# A nanobody against a DUF3757 protein from Rouxiella aceris

A tyrosine stood on a loop at the edge of the site, beside strands that mixed greasy side chains with small polar ones. That surface belonged to our target, a DUF3757 domain-containing protein from Rouxiella aceris, and the binder was a nanobody of 118 residues.

The target sequence: MNKTTSFILLTVLLSPAVWAASCPSVTSVQKGCDEGDCKKISFEDENGKWAGSQSGLISRDINHFLQATRVKMYGGEGINCTYKTQGDGRVNISFLGKEDKLYSFKLSDKWLDQQDDIAICTATSHTHCSFEPKIAE

The starting nanobody: QVQLVESGGGLVQPGGSLRLSCVDSRSIFIIDFMNWYRQAPGKERELVAALDGLGRTYYADSVKGRFTISRDNAKNTVYLQMRDLKPEDTAVYYCNLRSLVEPWLNPWGQGTQVTVSS

The predicted pose of the binder on its target:
């Protein structure tokens, strides 16, 4: 009866690891700096497109990840990743994804719900705040 | 401080058109959602349309194909073009901003009345 189990192998094609995402590395954010002083940032990684800008003291030196924020909105959700630059400088990078559509997100258990449909994940490592993007219907 | 001002409402016959405007005094572009809501007397406020900083859109099923949201960044203005208006579109229309960077800032405009009657 060993030969009848071969039909189960078709389910291996559903790998969930491809859909797991996190905030970009500092290196990825750095390579997305514009030609000038890095006021604007855009790039694409394995999870899709990202775009954002700096506030406070503008610097090409992006120091470290601070936190991720999920905001619920009608029709979809947004993910923002915050990094420290220099002084009071901050970079905020938003997930745009692979499709020209609104997204929703399944958040890992590292995220903490806040008021006003906000969730926050604070960590030293950008990979701690993982999520799964889904196209909102 | 962010201030949103709606305009362009009025009285129109069924099948008519109106264009609403919402002026946003900010210049922050990335993933700020500009939303149009409406509220008829005695009813809950409902989302009509949404536009993000990249031009991605969402529409309520009741207005799909009739309403179009758009943005003019040079004027810091978001528009709601309404065509084929029906009596059930009668409401006060509000614009609203939702920021990913400062999501606790959730400003609303004062509203503009749209009345569709024969």
């Amino acid at each position: 009866m060993n030969k009848t189990t071969s039909f189960i192998l078709l389910t291996v094609l559903l790998s969930p690891a491809v859909w797991a995402a996190s905030c970009p590395s500092v290196t990825s954010v750095q390579k997305g700096c514009d030609e000038g002083d890095c006021k604007k940032i855009s790039f694409e990684d394995e999870n899709g497109k990202w775009a954002g800008s700096q506030s406070g003291l503008i610097s090409r030196d992006i120091n470290h990840f601070l936190q991720a924020t999920r905001v619920k909105m009608y029709g979809g959700e947004g993910i923002n990743c915050t990094y420290k630059t220099q002084g009071d400088g901050r970079v905020n990078i938003s997930f745009l994804g692979k499709e020209d559509k609104l997204y929703s997100f399944k958040l890992s258990d590292k995220w903490l719900d806040q008021q006003d449909d906000i969730a926050i994940c604070t960590a030293t490592s950008h990979t701690h705040c993982s999520f799964e993007p889904k196209i909102a219907e | 401080q962010v201030q949103l001002v709606e305009s362009g409402g009025g009285l129109v016959q069924p099948g008519g058109s109106l264009r609403l405007s919402c002026v946003d005094s900010r210049s922050i572009f990335i993933i700020d959602f500009m939303n149009w809501y409406r509220q008829a007397p005695g009813k809950e406020r409902e989302l009509v349309a949404a536009l993000d900083g990249l031009g991605r859109t969402y529409y309520a099923d009741s207005v799909k194909g009739r309403f179009t949201i758009s943005r003019d960044n040079a004027k810091n203005t978001v528009y709601l073009q309404m065509r084929d208006l029906k009596p059930e579109d009668t409401a006060v229309y509000y614009c609203n901003l939702r920021s990913l960077v400062e999501p606790w800032l959730n400003p609303w405009g004062q509203g503009t009345q749209v009345t569709v009657s024969s």

Every structure here was computed, and so was every verdict on whether binding rose, fell or held. Numbering ran sequentially along each chain, rather than by an antibody scheme.

At the start, the nanobody's framework touched that tyrosine, target Tyr74. CDR1 lay across target Ala51, Ser94 and Leu96, CDR2 met the loop around Asp100, and CDR3 covered Val71 and Met73. Each mutant was built from, and compared with, the best design so far, the incumbent.

## Serine in place of Phe29, asparagine in place of Ile31

The prediction for this pair of CDR1 edits was an improvement, and the mutant became the incumbent. Position 29 had no steady contact before or after. Ile31 had rested on target Ser94 and Leu96, whereas asparagine hydrogen-bonded to Ser94. An amide plausibly suited that hydroxyl, though the edits were not tested separately.

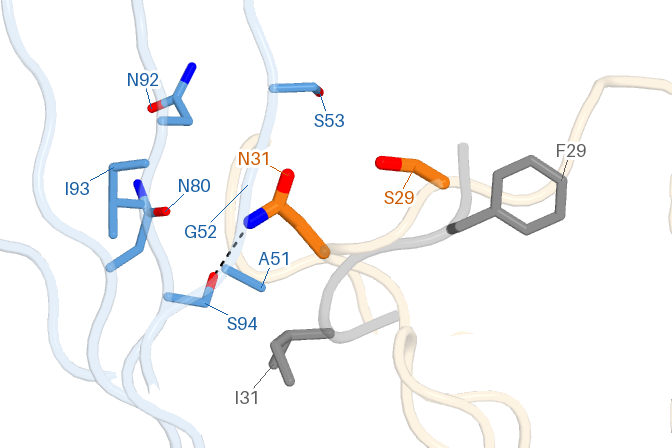
Positions 29 and 31, becoming serine and asparagine, with target Asn92 and Ser94; old side chains are gray, new ones orange and target residues blue. Throughout, dashed lines are the polar contacts of just the one model drawn; some don't hold up in repeat predictions, and the text doesn't count them.

## Glutamate in place of Pro103

This CDR3 edit was likely detrimental to binding. Glutamate kept proline's contacts with target Val71 and Ile118 and added Thr69. It may have been costly to put a charge against greasy side chains, or to lose proline's stiffening of the loop.

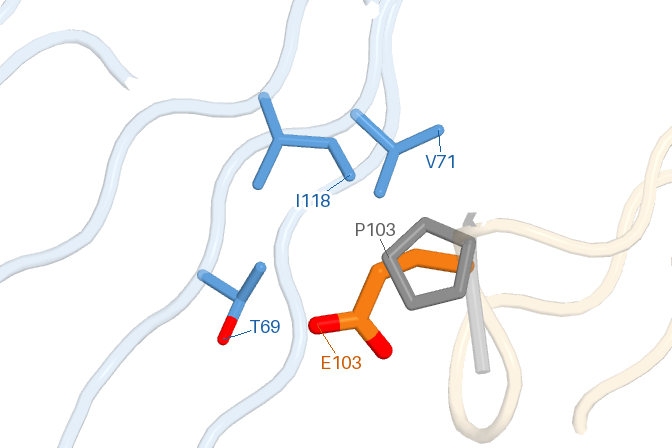
Glutamate in place of Pro103, with target Thr69, Val71 and Ile118.

## Arginine in place of Tyr58

With arginine at this CDR2 position, predicted engagement was comparable to the incumbent's. Like tyrosine, it lay against target Leu102, and it also reached Gly75 and hydrogen-bonded to the Glu137 backbone. The extra contacts brought no clear gain, so Tyr58 stayed.

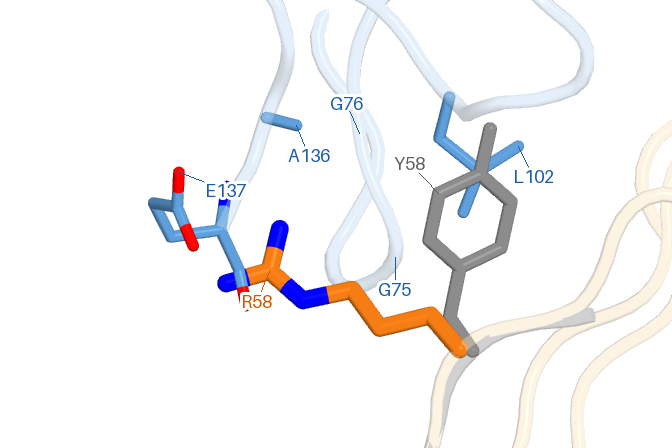
Arginine in place of Tyr58, with target Gly75, Leu102 and Glu137, the old binder laid onto the new pose.

## Isoleucine in place of Arg56

Owing to this CDR2 edit, the modelled complex weakened. Arginine had formed a salt bridge with target Asp100 and a hydrogen bond to the Leu96 backbone. Isoleucine could make neither and merely leaned on Asp100, which probably explained the loss. Binder Tyr37 also left target Tyr74.

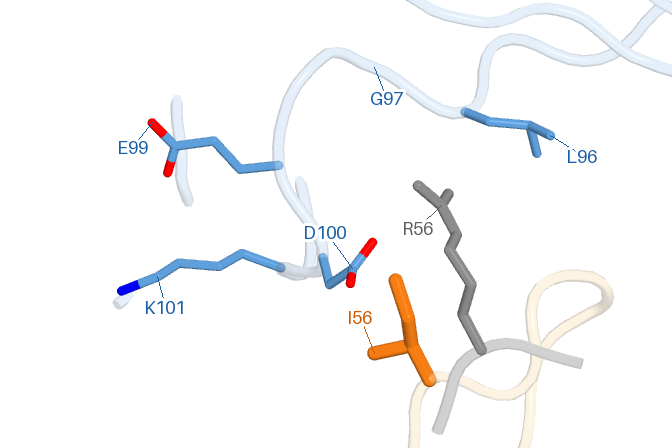
Isoleucine in place of Arg56, with target Leu96 and Asp100.

## Arginine in place of Asn31, glutamine in place of Asn106

Together these edits were a predicted setback. Arg31 still touched target Ser94, but its hydrogen bond went to Ser53 instead. In CDR3, Gln106 only grazed target Asp116, where asparagine had made no steady contact. Binder Arg56 lost its backbone bond too, so the long arginine may have disturbed the wider fit.

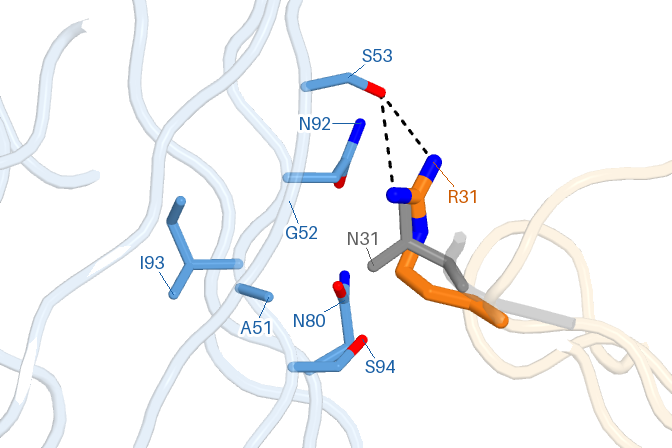
Arginine in place of Asn31, with target Ser53 and Ser94.

## Serine in place of Phe33, leucine in place of Arg56

This pair was expected to harm binding. The CDR1 phenylalanine had pressed against target Met73, which little serine scarcely reached. Leu56, like isoleucine earlier, touched Asp100 without arginine's polar bonds. Either loss could have been responsible.

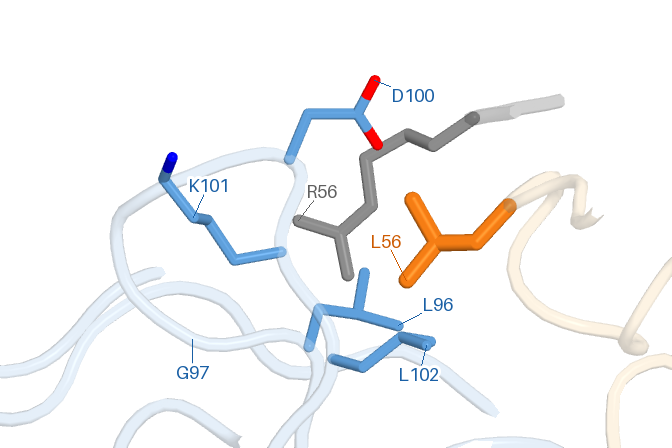
Leucine in place of Arg56, with target Leu96 and Asp100.

## Phenylalanine in place of Tyr58

The computed effect on engagement was negligible, and the incumbent stood. The ring stayed on target Leu102 and also met Tyr74. Tyrosine's hydroxyl therefore seemed dispensable.

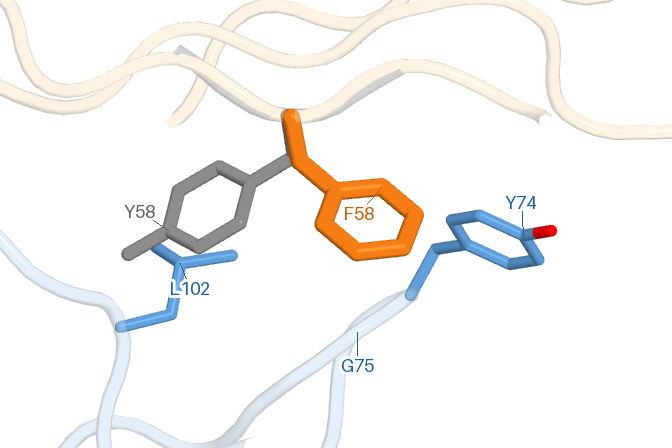
Phenylalanine in place of Tyr58, with target Tyr74 and Leu102, the old binder laid onto the new pose.

## Histidine in place of Tyr59

With this CDR2 edit the modelled complex strengthened, giving us a new incumbent. Neither residue touched the target steadily, so the contacts offered no explanation.

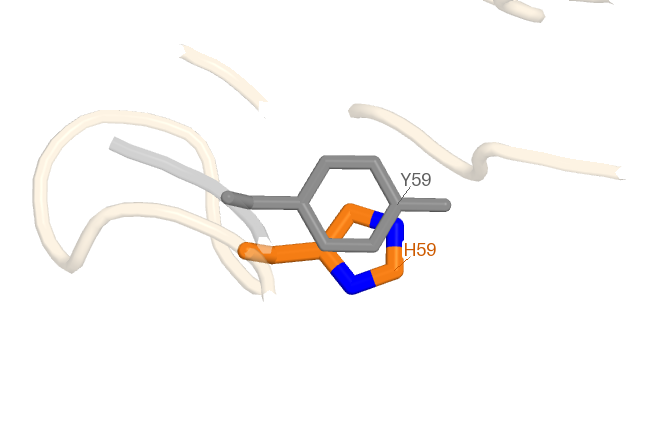
Histidine in place of Tyr59, with no target residue near enough to draw.

## Leucine in place of Asn31

The prediction here was a large setback. In the incumbent, asparagine hydrogen-bonded to both target Ser94 and the Asn92 backbone. Leucine, similar in size but nonpolar, only rested against Asn92. This single edit suggested that those polar partners needed a polar side chain.

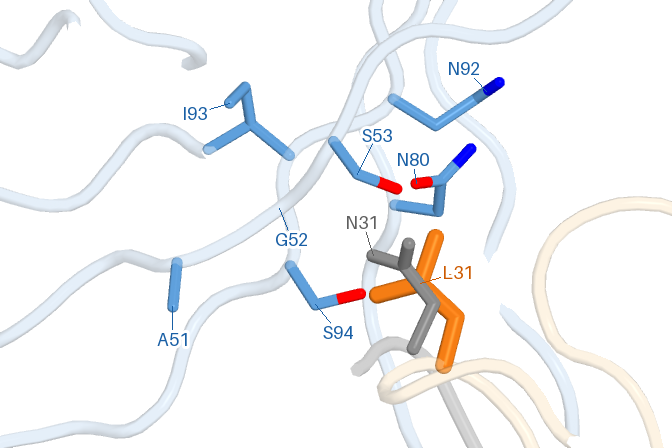
Leucine in place of Asn31, with target Asn92 and Ser94.

## Histidine in place of Arg56, lysine in place of Arg98

These edits were likely unfavorable for binding. Arg56 had been bonding to the target backbone at Leu96, Gly97 and Glu99 while pairing with Asp100; the shorter histidine just brushed the loop. In CDR3, Lys98 stayed on target Val71 and Met73 but lost arginine's bond to the Lys72 backbone. Both sites may have missed arginine's reach and multiple hydrogen-bond donors.

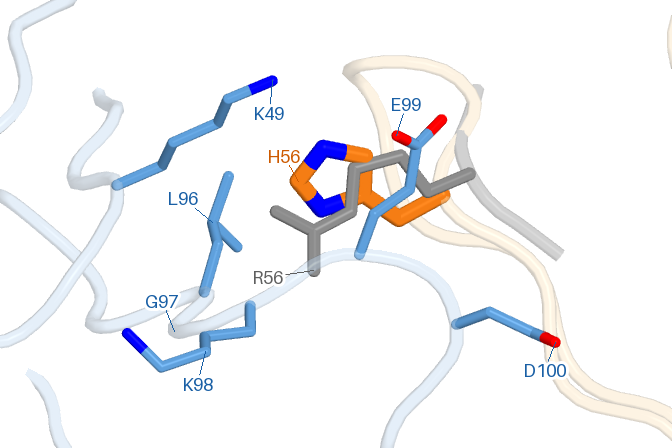
Histidine in place of Arg56, with the target stretch from Leu96 to Asp100.

## Tyrosine in place of Asn31, isoleucine in place of Leu100

Predicted engagement fell far below the incumbent's. Tyr31 hydrogen-bonded to target Ser53 and the Asn92 backbone, but no longer to Ser94. In CDR3, Ile100 gave up leucine's hold on target Val71 and Gly78 for Asn80. Binder Ile30 and Leu54 also left target Ala51, perhaps displaced by the bulky ring, though either edit could have been at fault.

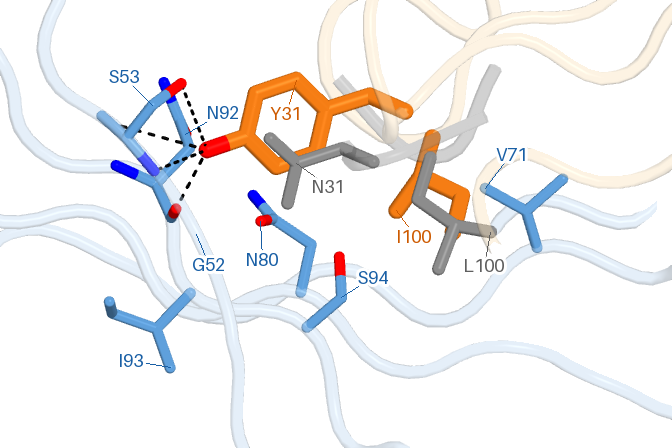
Tyrosine in place of Asn31 and isoleucine in place of Leu100, with target Ser53, Val71, Asn80, Asn92 and Ser94.

## Leucine in place of Ile30, phenylalanine in place of Pro103

Under these edits, the computed complex weakened. Ile30 had covered target Ala51 and Gly52, while leucine hardly touched Ala51. Phe103 met target Thr69, Val71 and Ile118, just as glutamate had. A greasy replacement for proline thus offered no evident advantage, although Leu30 clouded the comparison.

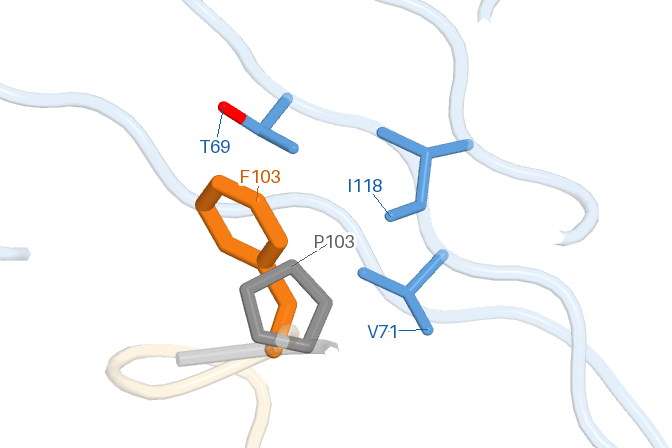
Phenylalanine in place of Pro103, with target Thr69, Val71 and Ile118.

## Asparagine in place of Ile30

This edit came out as a predicted setback. Asparagine kept target Ala51 but lost Gly52, and it made no hydrogen bond in return. It may have been too short to put its amide to use.

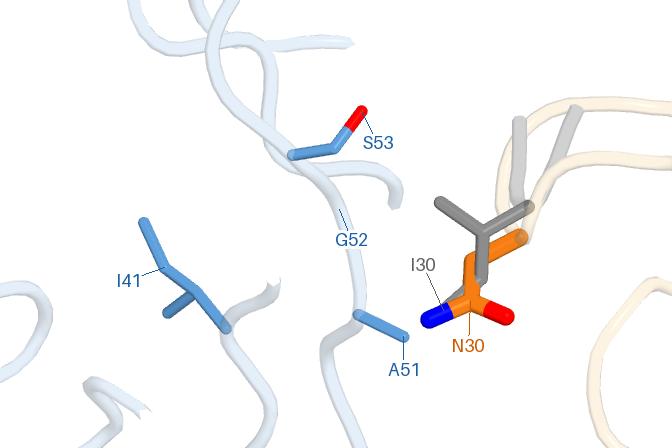
Asparagine in place of Ile30, with target Ala51 and Gly52.

## Aspartate in place of Leu54

This CDR2 edit was likely neutral for binding and was not kept. Leucine's packing against target Ala51 and Leu96 gave way to a salt bridge with Lys49. Elsewhere, binder Lys64 paired with target Asp100, while Arg56 left Leu96 and Phe33 left Met73. Gains and losses apparently cancelled.

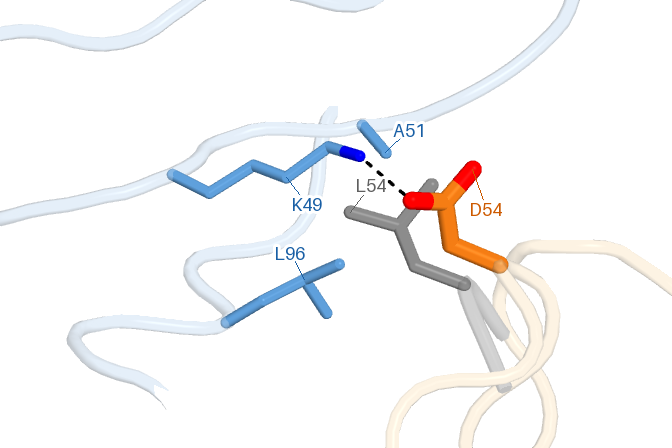
Aspartate in place of Leu54, with target Lys49, Ala51 and Leu96.

## Glutamine in place of Asn31, arginine in place of Thr57

Modelled engagement remained about level, so the incumbent stayed. Glutamine preserved asparagine's bonds to target Ser94 and the Asn92 backbone and added one to Asn80, suggesting that either amide could serve. In CDR2, Arg57 lost threonine's faint contact with target Asp100, and neighboring Arg56 lost its salt bridge.

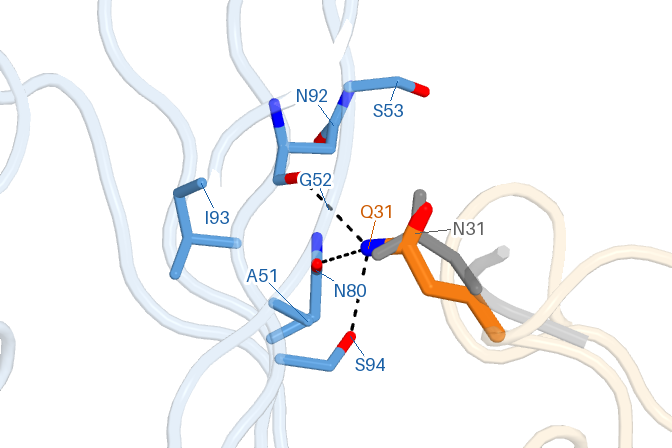
Glutamine in place of Asn31, with target Asn80, Asn92 and Ser94.

## Glutamine in place of Ile30, methionine in place of Ala50

With these edits the modelled complex strengthened greatly, and the mutant became the incumbent. Gln30 kept isoleucine's contacts with target Ala51 and Gly52, added Lys40, and hydrogen-bonded to the backbone of Ile41 and Gly52. One carbon longer than asparagine, it apparently had the necessary reach. In CDR2, Met50 settled against the greasy target Leu102, where alanine had made no steady contact. Binder Asn31 gained a bond to target Asn80, while Arg56 gave up some loop contacts. Neither edit could be credited alone.

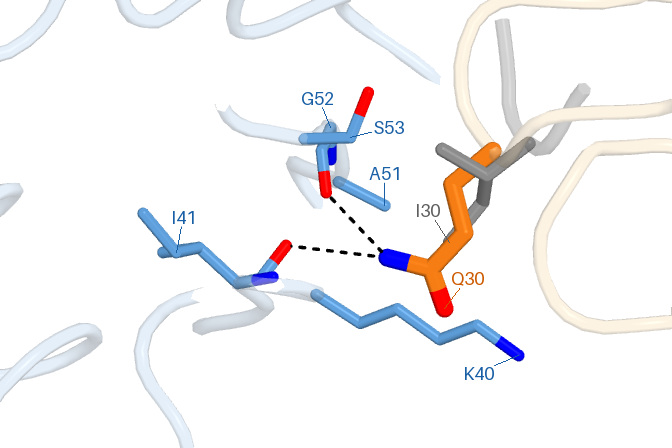
Glutamine in place of Ile30, with target Lys40, Ile41, Ala51 and Gly52.

## What this target wanted from a binder

That last mutant was the best overall, carrying Ser29, Gln30, Asn31, Met50 and His59. Its interface was confidently modelled, and its predicted binding far surpassed the starting design's.

The final nanobody: QVQLVESGGGLVQPGGSLRLSCVDSRSISQNDFMNWYRQAPGKERELVAMLDGLGRTYHADSVKGRFTISRDNAKNTVYLQMRDLKPEDTAVYYCNLRSLVEPWLNPWGQGTQVTVSS

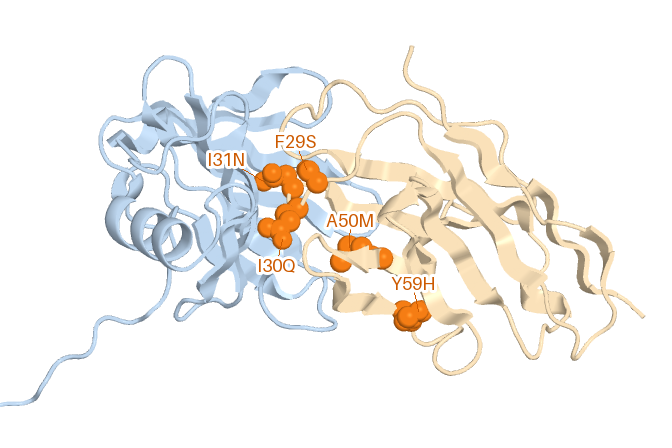
The final complex, target pale blue and binder pale orange, with side chains that differ from the start as orange spheres.

The predictions favored amides in CDR1: asparagine or glutamine at 31, facing target Ser94 and Asn92, and glutamine at 30, reaching the strand backbone, at least when paired with Met50. They also favored arginine at 56, whose donors suited the target's loop beginning at Leu96.

Around these polar bonds, the preferred design kept nonpolar packing: binder Phe33 on target Met73, Met50 on Leu102, and Leu100 and Pro103 on Val71. Binder Arg98 bonded to the target's Lys72 backbone, and the framework surrounded target Tyr74. Positions 54 and 58 tolerated quite different chemistry.

The clearest things to avoid were leucine at 31, asparagine at 30, isoleucine at 56 and glutamate at 103. Paired edits also argued against bulky residues at 31 and other replacements for Arg56. In these predictions, additional contacts alone did not make a better design.